Side-chain substitutions in a nanobody directed at a DUF4224 protein

A tyrosine, the only one in the target, sat on a helix beside an aspartate, a leucine and a lysine. That helical face and the neighbouring strand and loops formed the site studied here, on a DUF4224 domain-containing protein from Acidobacteriota. The binder was a 124-residue nanobody. All structures and binding effects below were computed, and none should be taken as an experimental result.

Target sequence: MPSELTEKKWAVLSERGCEARNLTHEDARYLVHKLGGEGRHGLCIVRNEVAERLTGPVVPADAPSVAAR

Starting nanobody: QVQLVESGGGLVQAGGSLRLSCAASRRTFRLMTVAWFRQAPGKEREFVAKISNDGDTTTYGDSVKGRFTISRDKGKNTVYLQMDSLKPEDTAVYYCAAAFGINGYDDEGSYAYWGQGTQVTVSS

A model of the two together, with the target as the first chain:
């Protein structure tokens, strides 16, 4: 079986909400590294469904609501 | 560094269509939010559309909704802007922009990587 870490089950969160979803764990780690270097805080890698529960539907946390879904 | 190159601009009659392409030099483009902005002479740069890294979430500026479609090719490092029902008011230089992880921003300051732009001219 493929490891769940290589499946696209992961999301990255920051202080501003959900940064991205549907990532492999490797891509999520890379994105955390890039965002951290850009000054983002509160970075963590979680499962997609956890991100949805914590930040609501996968829409930008601080962006206009139109067509975000 | 990610380099972005726009193509597909040109002259078109009002009511016509064009398809812009934004090609990227690096595979890390797949992790980036990509947006199109445009700037008409004497005006501020305007948000046109953006697409999430996985292609599932798109956002459009009010002036282009229903006429423009942003998409991305999962097999290539390329994002497209299909522009239909073009109006003279759509005349501008169109810019491709990208940033890691900014799935929610419409402001140009959120994007770190920019193409040089492609001219779109819509004649009446």
């Amino acid at each position: 079986m493929p490891s769940e870490l290589t499946e696209k089950k992961w999301a990255v969160l920051s202080e501003r909400g959900c940064e991205a979803r549907n990532l492999t764990h490797e891509d999520a780690r890379y994105l955390v590294h890039k965002l951290g270097g850009e000054g983002r805080h509160g970075l963590c890698i979680v499962r997609n469904e956890v991100a949805e529960r914590l930040t609501g539907p996968v829409v930008p946390a601080d962006a206009p609501s139109v067509a975000a879904r | 560094q990610v380099q972005l190159v726009e193509s597909g601009g040109g002259l078109v009659q009002a009511g016509g269509s064009l398809r812009l392409s934004c090609a990227a030099s690096r595979r890390t483009f797949r992790l980036m939010t990509v947006a199109w902005f445009r700037q008409a002479p004497g005006k501020e740069r305007e948000f046109v559309a953006k697409i999430s890294n996985d292609g599932d979430t798109t956002t459009y500026g009010d002036s282009v909704k229903g006429r423009f479609t942003i998409s991305r090719d999962k097999g290539k490092n390329t994002v497209y802007l299909q522009m239909d029902s073009l109006k003279p008011e759509d005349t501008a230089v169109y810019y491709c922009a990208a940033a890691f992880g900014i799935n929610g921003y419409d402001d140009e300051g959120s994007y770190a990587y920019w193409g040089q732009g492609t001219q779109v001219t819509v004649s009446s």

Residues were numbered sequentially along each chain, without an antibody numbering scheme, and belong to the nanobody unless assigned to the target. Each variant was built from and compared with the working design, the best one up to that point.

The first variant had glutamine in place of Thr28, a CDR1 residue that rested against target Tyr30. Against the target, this made for an essentially unchanged binder in the model. Glutamine kept the packing and added a hydrogen bond to the tyrosine, perhaps worth little where water competes. Thr28 stayed.

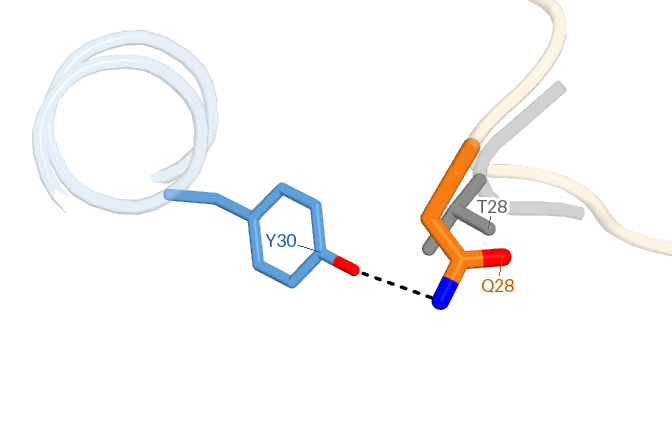
Glutamine in place of Thr28 beside target Tyr30, with the old side chain gray, the new one orange and the target blue. Throughout, dashed lines are the polar contacts of just the one model drawn; only those that persist from model to model count as bonds in the text.

Alanine in place of Leu31 (CDR1) was combined with threonine in place of Gly101 and tyrosine in place of Gly104 (both CDR3). The leucine had packed against target Asp27 and Tyr30. Gly101 had grazed target Glu19, Leu31 and Leu35, and Gly104 target Pro60 and Ala63. The combination seemed to diminish predicted affinity and was dropped. No reliable binding mode emerged, possibly because of lost leucine packing or crowding at the former glycines.

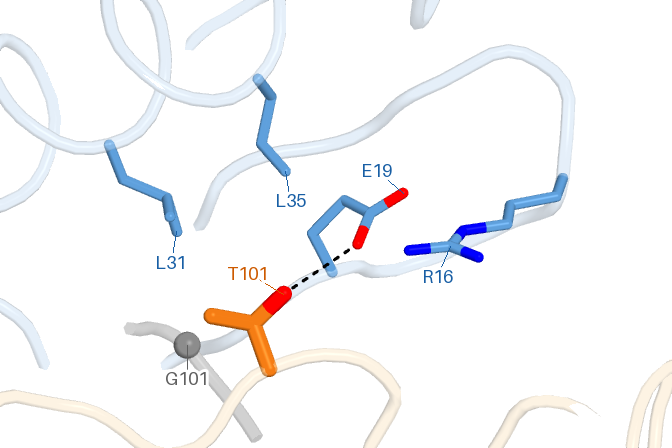
Threonine in place of Gly101, with target Arg16, Glu19, Leu31 and Leu35.

Serine was tried in place of Thr59, a CDR2 residue with no stable contact. With this substitution, binding was predicted to be comparable. The nanobody shifted on the target, but serine found no lasting partner either, and threonine was retained.

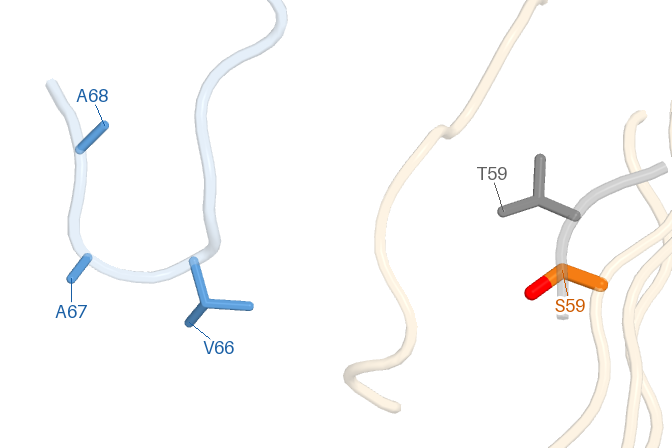
Serine in place of Thr59, with target Val66, Ala67 and Ala68.

Also in CDR2, histidine in place of Asn53 was paired with leucine in place of Asp54. Asn53 had only brushed target Ala20, Arg21 and Leu23, while Asp54 hydrogen-bonded to target Asn22. The pair made for a better predicted binder and was carried forward. The nanobody repositioned, with His53 packing on target Ala20 and hydrogen-bonding to the backbone of target Arg21, and Leu54 lying against target Asn22. Fuller coverage of the strand plausibly outweighed the lost hydrogen bond, although the two contributions were not separated.

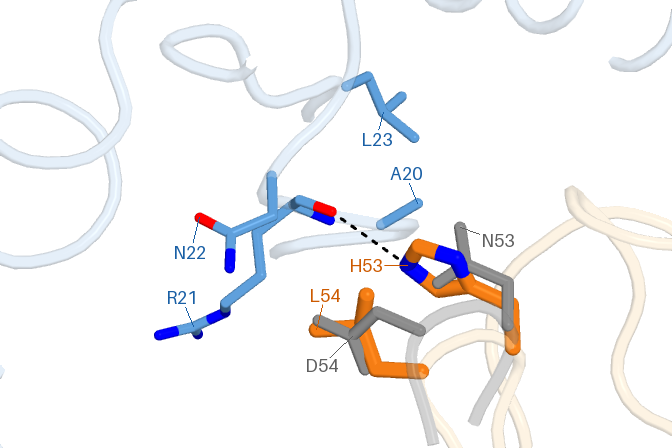
Histidine in place of Asn53 and leucine in place of Asp54, with target Ala20 through Leu23.

The next variant carried serine in place of Thr57 (CDR2), arginine in place of Ile102 and asparagine in place of Ala112 (both CDR3). Thr57 had skimmed target Pro60, and Ala112 had no regular partner. Ile102 had packed on target Arg16 and Glu19, bonding to the latter through its backbone. Together these seemed to enhance modelled affinity, and all were kept.

Arg102 preserved those contacts and added hydrogen bonds with target Arg16, including from its side chain to the target backbone. Ser57 made no lasting contact, Asn112 grazed target Glu38, and the unchanged Asp56 gained a salt bridge to target Arg21. Arginine may have suited this loop by combining a long packing surface with a hydrogen-bonding tip, but its share of the gain was not isolated.

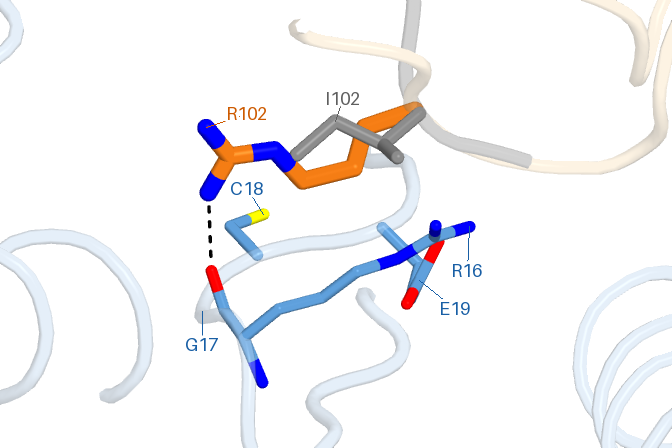
Arginine in place of Ile102, with target Arg16, Gly17, Cys18 and Glu19.

Asparagine was then put in place of Thr28, which still lay against target Tyr30. Binding was predicted to be poorer, and threonine remained. Like glutamine, asparagine packed on the tyrosine and hydrogen-bonded to it, but here the backbone of Arg102 lost its bond to target Arg16. The shorter amide may have required a small adjustment that was felt across the interface.

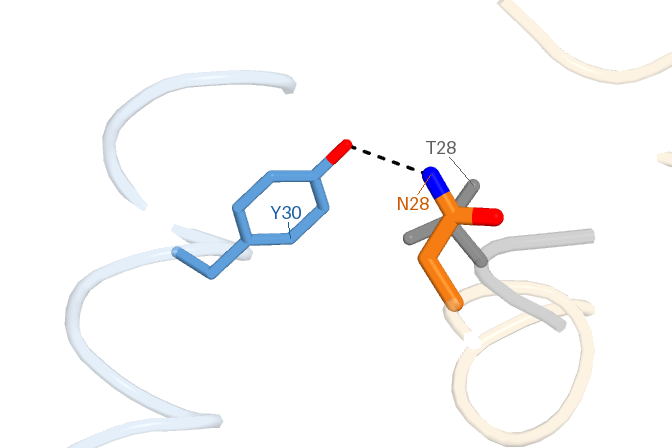
Asparagine in place of Thr28, with target Tyr30.

Aspartate was introduced in place of Gly104, which by then had no consistent contact. This made for a better binder in the prediction and joined the working design. Asp104 made no steady contact itself, but Arg102 gained a hydrogen bond to the backbone of target Cys18. The benefit may therefore have come indirectly, through the shape of CDR3.

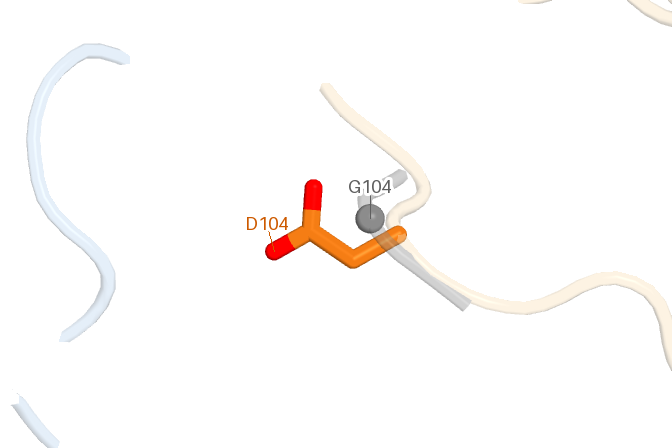
Aspartate in place of Gly104, with no target residue close enough to draw.

Glutamate in place of Asp56, alanine in place of Gly101 and asparagine in place of Arg102 were tested together. Asp56 had paired with target Arg21, Gly101 had lightly touched target Glu19 and Leu31, and Arg102 had gripped the target from Arg16 to Glu19. The set seemed to diminish predicted affinity sharply and was discarded. Glu56 maintained the salt bridge, and Ala101 packed on target Glu19, Leu31 and Leu35. Asn102, however, held only target Glu19, suggesting that lost contact with target Arg16 and Cys18 contributed.

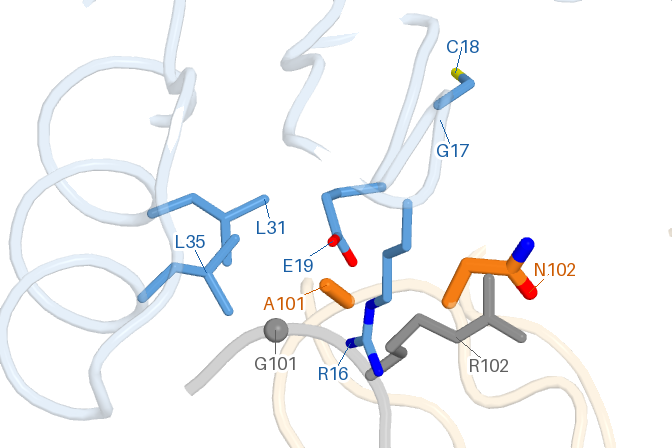
Asparagine in place of Arg102 and alanine in place of Gly101, with target Arg16 through Glu19, Leu31 and Leu35.

Valine was placed in CDR3 in place of Asn103, which had no persistent contact. Binding was predicted to be better, and the working design took on Val103. Valine did not engage the target either, so the contacts left the gain unexplained.

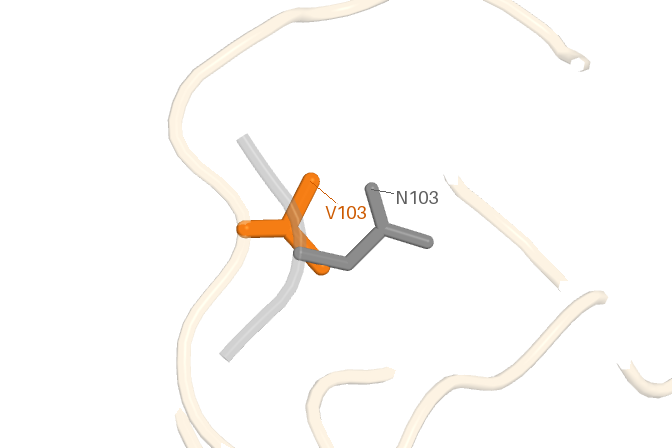
Valine in place of Asn103, with no target residue near enough to show.

Glutamate in place of Ser110, another CDR3 residue without a steady partner, made for an unchanged binder by prediction. It only just reached target Arg16, apparently too loosely for the opposite charges to matter, and was not adopted.

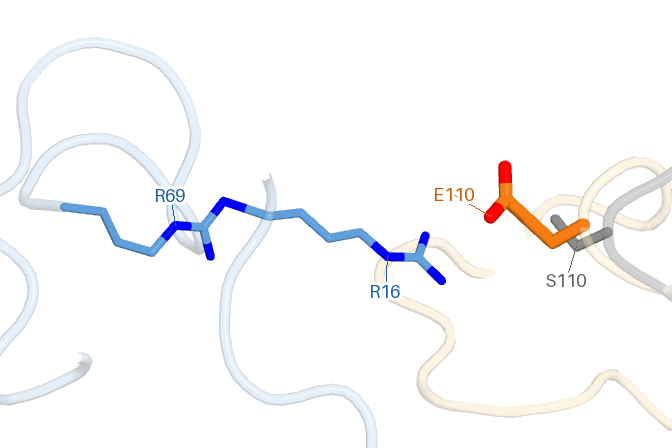
Glutamate in place of Ser110, with target Arg16 and Arg69.

Glycine was tested in place of Phe100, whose ring projected from CDR3 onto target Tyr30, Leu31 and Lys34. This seemed to diminish modelled affinity greatly, and Phe100 stayed. The variant could not be placed confidently on the target. Removing the ring presumably left the helix's nonpolar patch uncovered and made the loop more flexible.

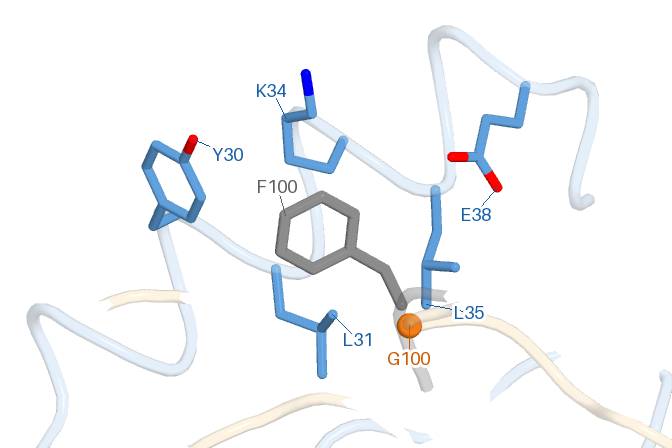
Glycine in place of Phe100, laid onto the earlier pose, with target Tyr30, Leu31, Lys34, Leu35 and Glu38.

Another variant combined arginine in place of Leu31, leucine in place of Asp56 and aspartate in place of Ser110. The first two had contacted target Asp27 and Tyr30 and target Arg21, respectively, while Ser110 had no stable partner. Binding was expected to be much poorer, and the set was rejected. No dependable pose was found. Putting a charge at a packing position and removing a salt bridge could each have contributed.

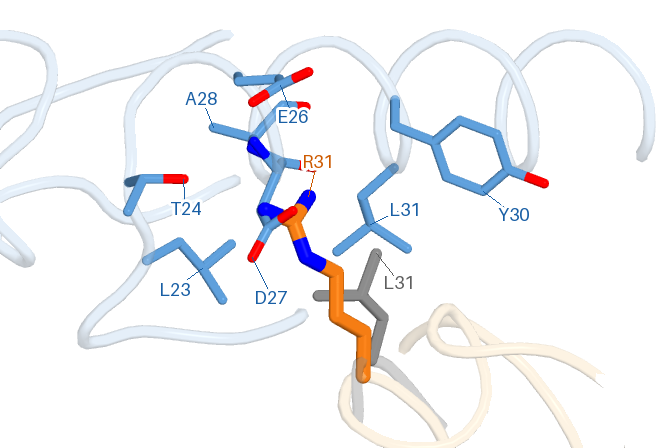
Arginine in place of Leu31, laid onto the earlier pose, with nearby target residues including Asp27, Tyr30 and Leu31.

Alanine in place of Gly101, near target Glu19 and Leu31, was next paired with glutamine in place of Arg102, which lay along the target's Arg16 loop. The pair made for a far worse predicted binder and was not kept. Alanine again added packing. Gln102 retained target Glu19 and a bond from its own backbone to target Arg16, but lacked arginine's side-chain bonds to the backbone of target Arg16 and Cys18. Shorter reach was a likely cause, though a penalty from alanine could not be excluded.

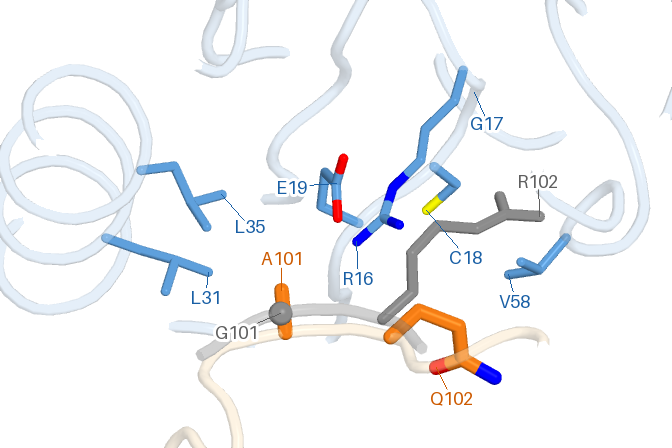
Glutamine in place of Arg102 and alanine in place of Gly101, with target residues including Arg16, Cys18, Glu19 and Leu35.

Tyrosine in place of Arg30, the CDR1 salt-bridge partner of target Asp27, was combined with arginine in place of Gly101 and serine in place of Arg102, both beside target Glu19. These substitutions seemed to diminish computed affinity severely and were abandoned. The model settled on no convincing complex. Moving the arginine one position earlier evidently did not rescue the variant, perhaps because the space at position 101 was tight.

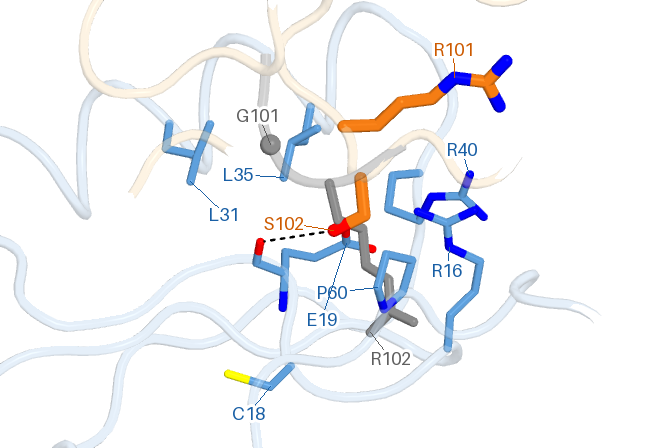
Serine in place of Arg102 and arginine in place of Gly101, with target residues including Arg16, Glu19, Leu31 and Leu35.

Serine in place of Arg102 was also tested with glycine in place of Arg30 and glutamate in place of Asp56. The original residues had held the target's Arg16 loop, Asp27 and Arg21, respectively. Binding was predicted to be far poorer, and the working design stood. The pose moved and both salt bridges disappeared. Ser102 hydrogen-bonded to target Arg16 and Glu19 but lacked arginine's packing, suggesting that these bonds could not offset the combined losses.

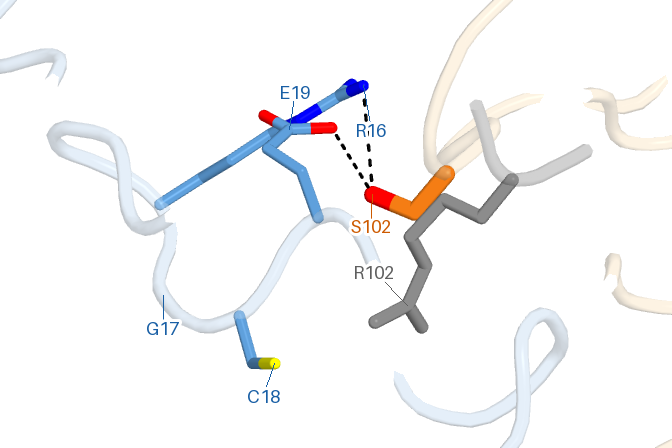
Serine in place of Arg102, with target Arg16, Gly17, Cys18 and Glu19.

Threonine in place of Gly109, a CDR3 position with no regular contact, made for a binder of about the same predicted strength. Threonine likewise formed no lasting contact, which probably explained the tolerance, and glycine was kept.

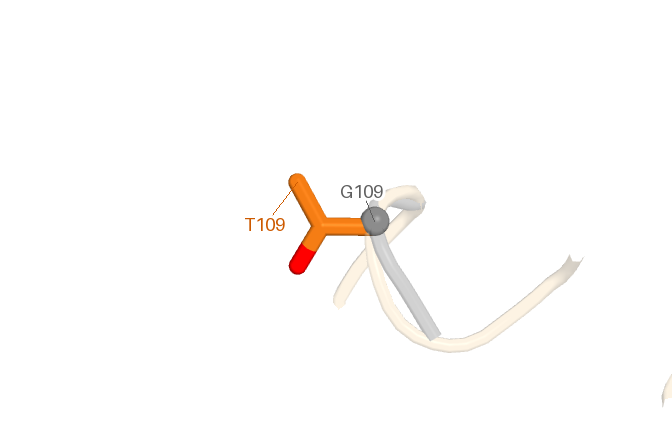
Threonine in place of Gly109, with no target residue within drawing range.

Aspartate was tried in place of Phe100, the residue covering target Tyr30, Leu31 and Lys34. It seemed to diminish predicted affinity and was not retained. Asp100 packed only on target Lys34 and lay close to the like-charged target Glu38. Tyr113 gained a hydrogen bond to that lysine, which apparently could not make up for the missing ring.

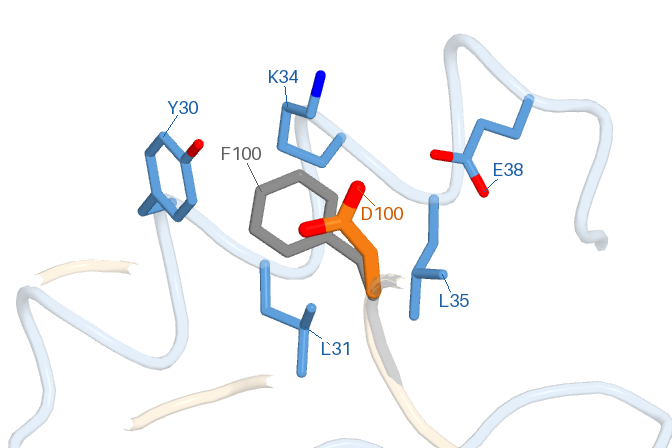
Aspartate in place of Phe100, with target Tyr30, Leu31, Lys34, Leu35 and Glu38.

Glycine in place of Phe100, on the target helix, was paired with glutamate in place of Asp56, opposite target Arg21. Binding was expected to be much poorer, and neither was adopted. No trustworthy pose emerged, as with Gly100 alone, so loss of the ring probably sufficed to explain the result.

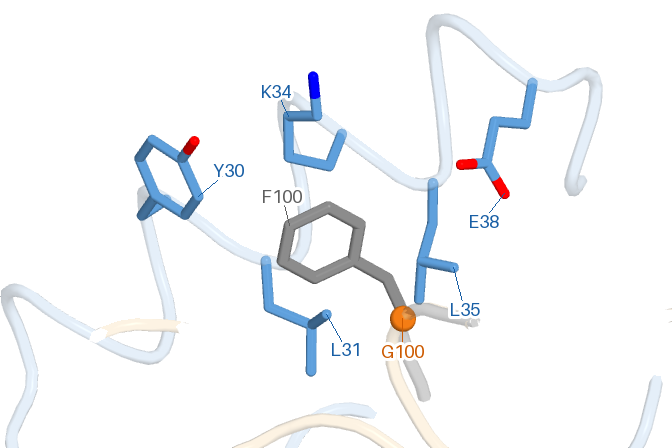
Glycine in place of Phe100, laid onto the earlier pose, with target Tyr30, Leu31, Lys34, Leu35 and Glu38.

The best design overall was the working design reached with Val103, which also carried His53, Leu54, Ser57, Arg102, Asp104 and Asn112. It was predicted to bind far better than the starting nanobody, with a confidently modelled interface.

Final nanobody: QVQLVESGGGLVQAGGSLRLSCAASRRTFRLMTVAWFRQAPGKEREFVAKISHLGDSTTYGDSVKGRFTISRDKGKNTVYLQMDSLKPEDTAVYYCAAAFGRVDYDDEGSYNYWGQGTQVTVSS

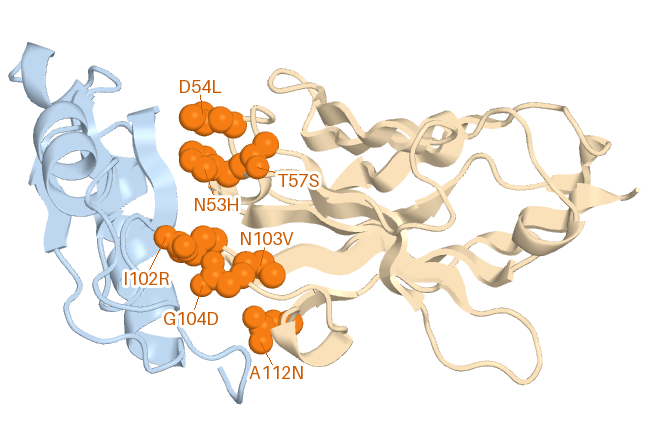
The final complex, with the target pale blue, the nanobody pale orange and side chains that differ from the start as orange spheres.

On the target helix, the predictions favored a large nonpolar ring at position 100 over target Tyr30, Leu31 and Lys34, with the nanobody's Thr28 and Leu31 alongside target Tyr30. Along the strand they favored His53 and Leu54, which together covered target Ala20 through Asn22. The best design also paired a positive charge at position 30 with target Asp27 and a negative one at position 56 with target Arg21, while Tyr105 rested on target Arg69.

At the target's Arg16 loop, the predictions favored the long, hydrogen-bonding Arg102 despite the nearby like charge, supported by Val103 and Asp104, which made no steady contacts themselves. They disfavored glycine or aspartate at position 100 and asparagine at position 28. Every variant that replaced Arg102, Gly101, Arg30, Asp56 or the nanobody's Leu31 was also predicted to bind worse, although each carried several substitutions. Those tried singly at positions 59, 109 and 110 made little predicted difference.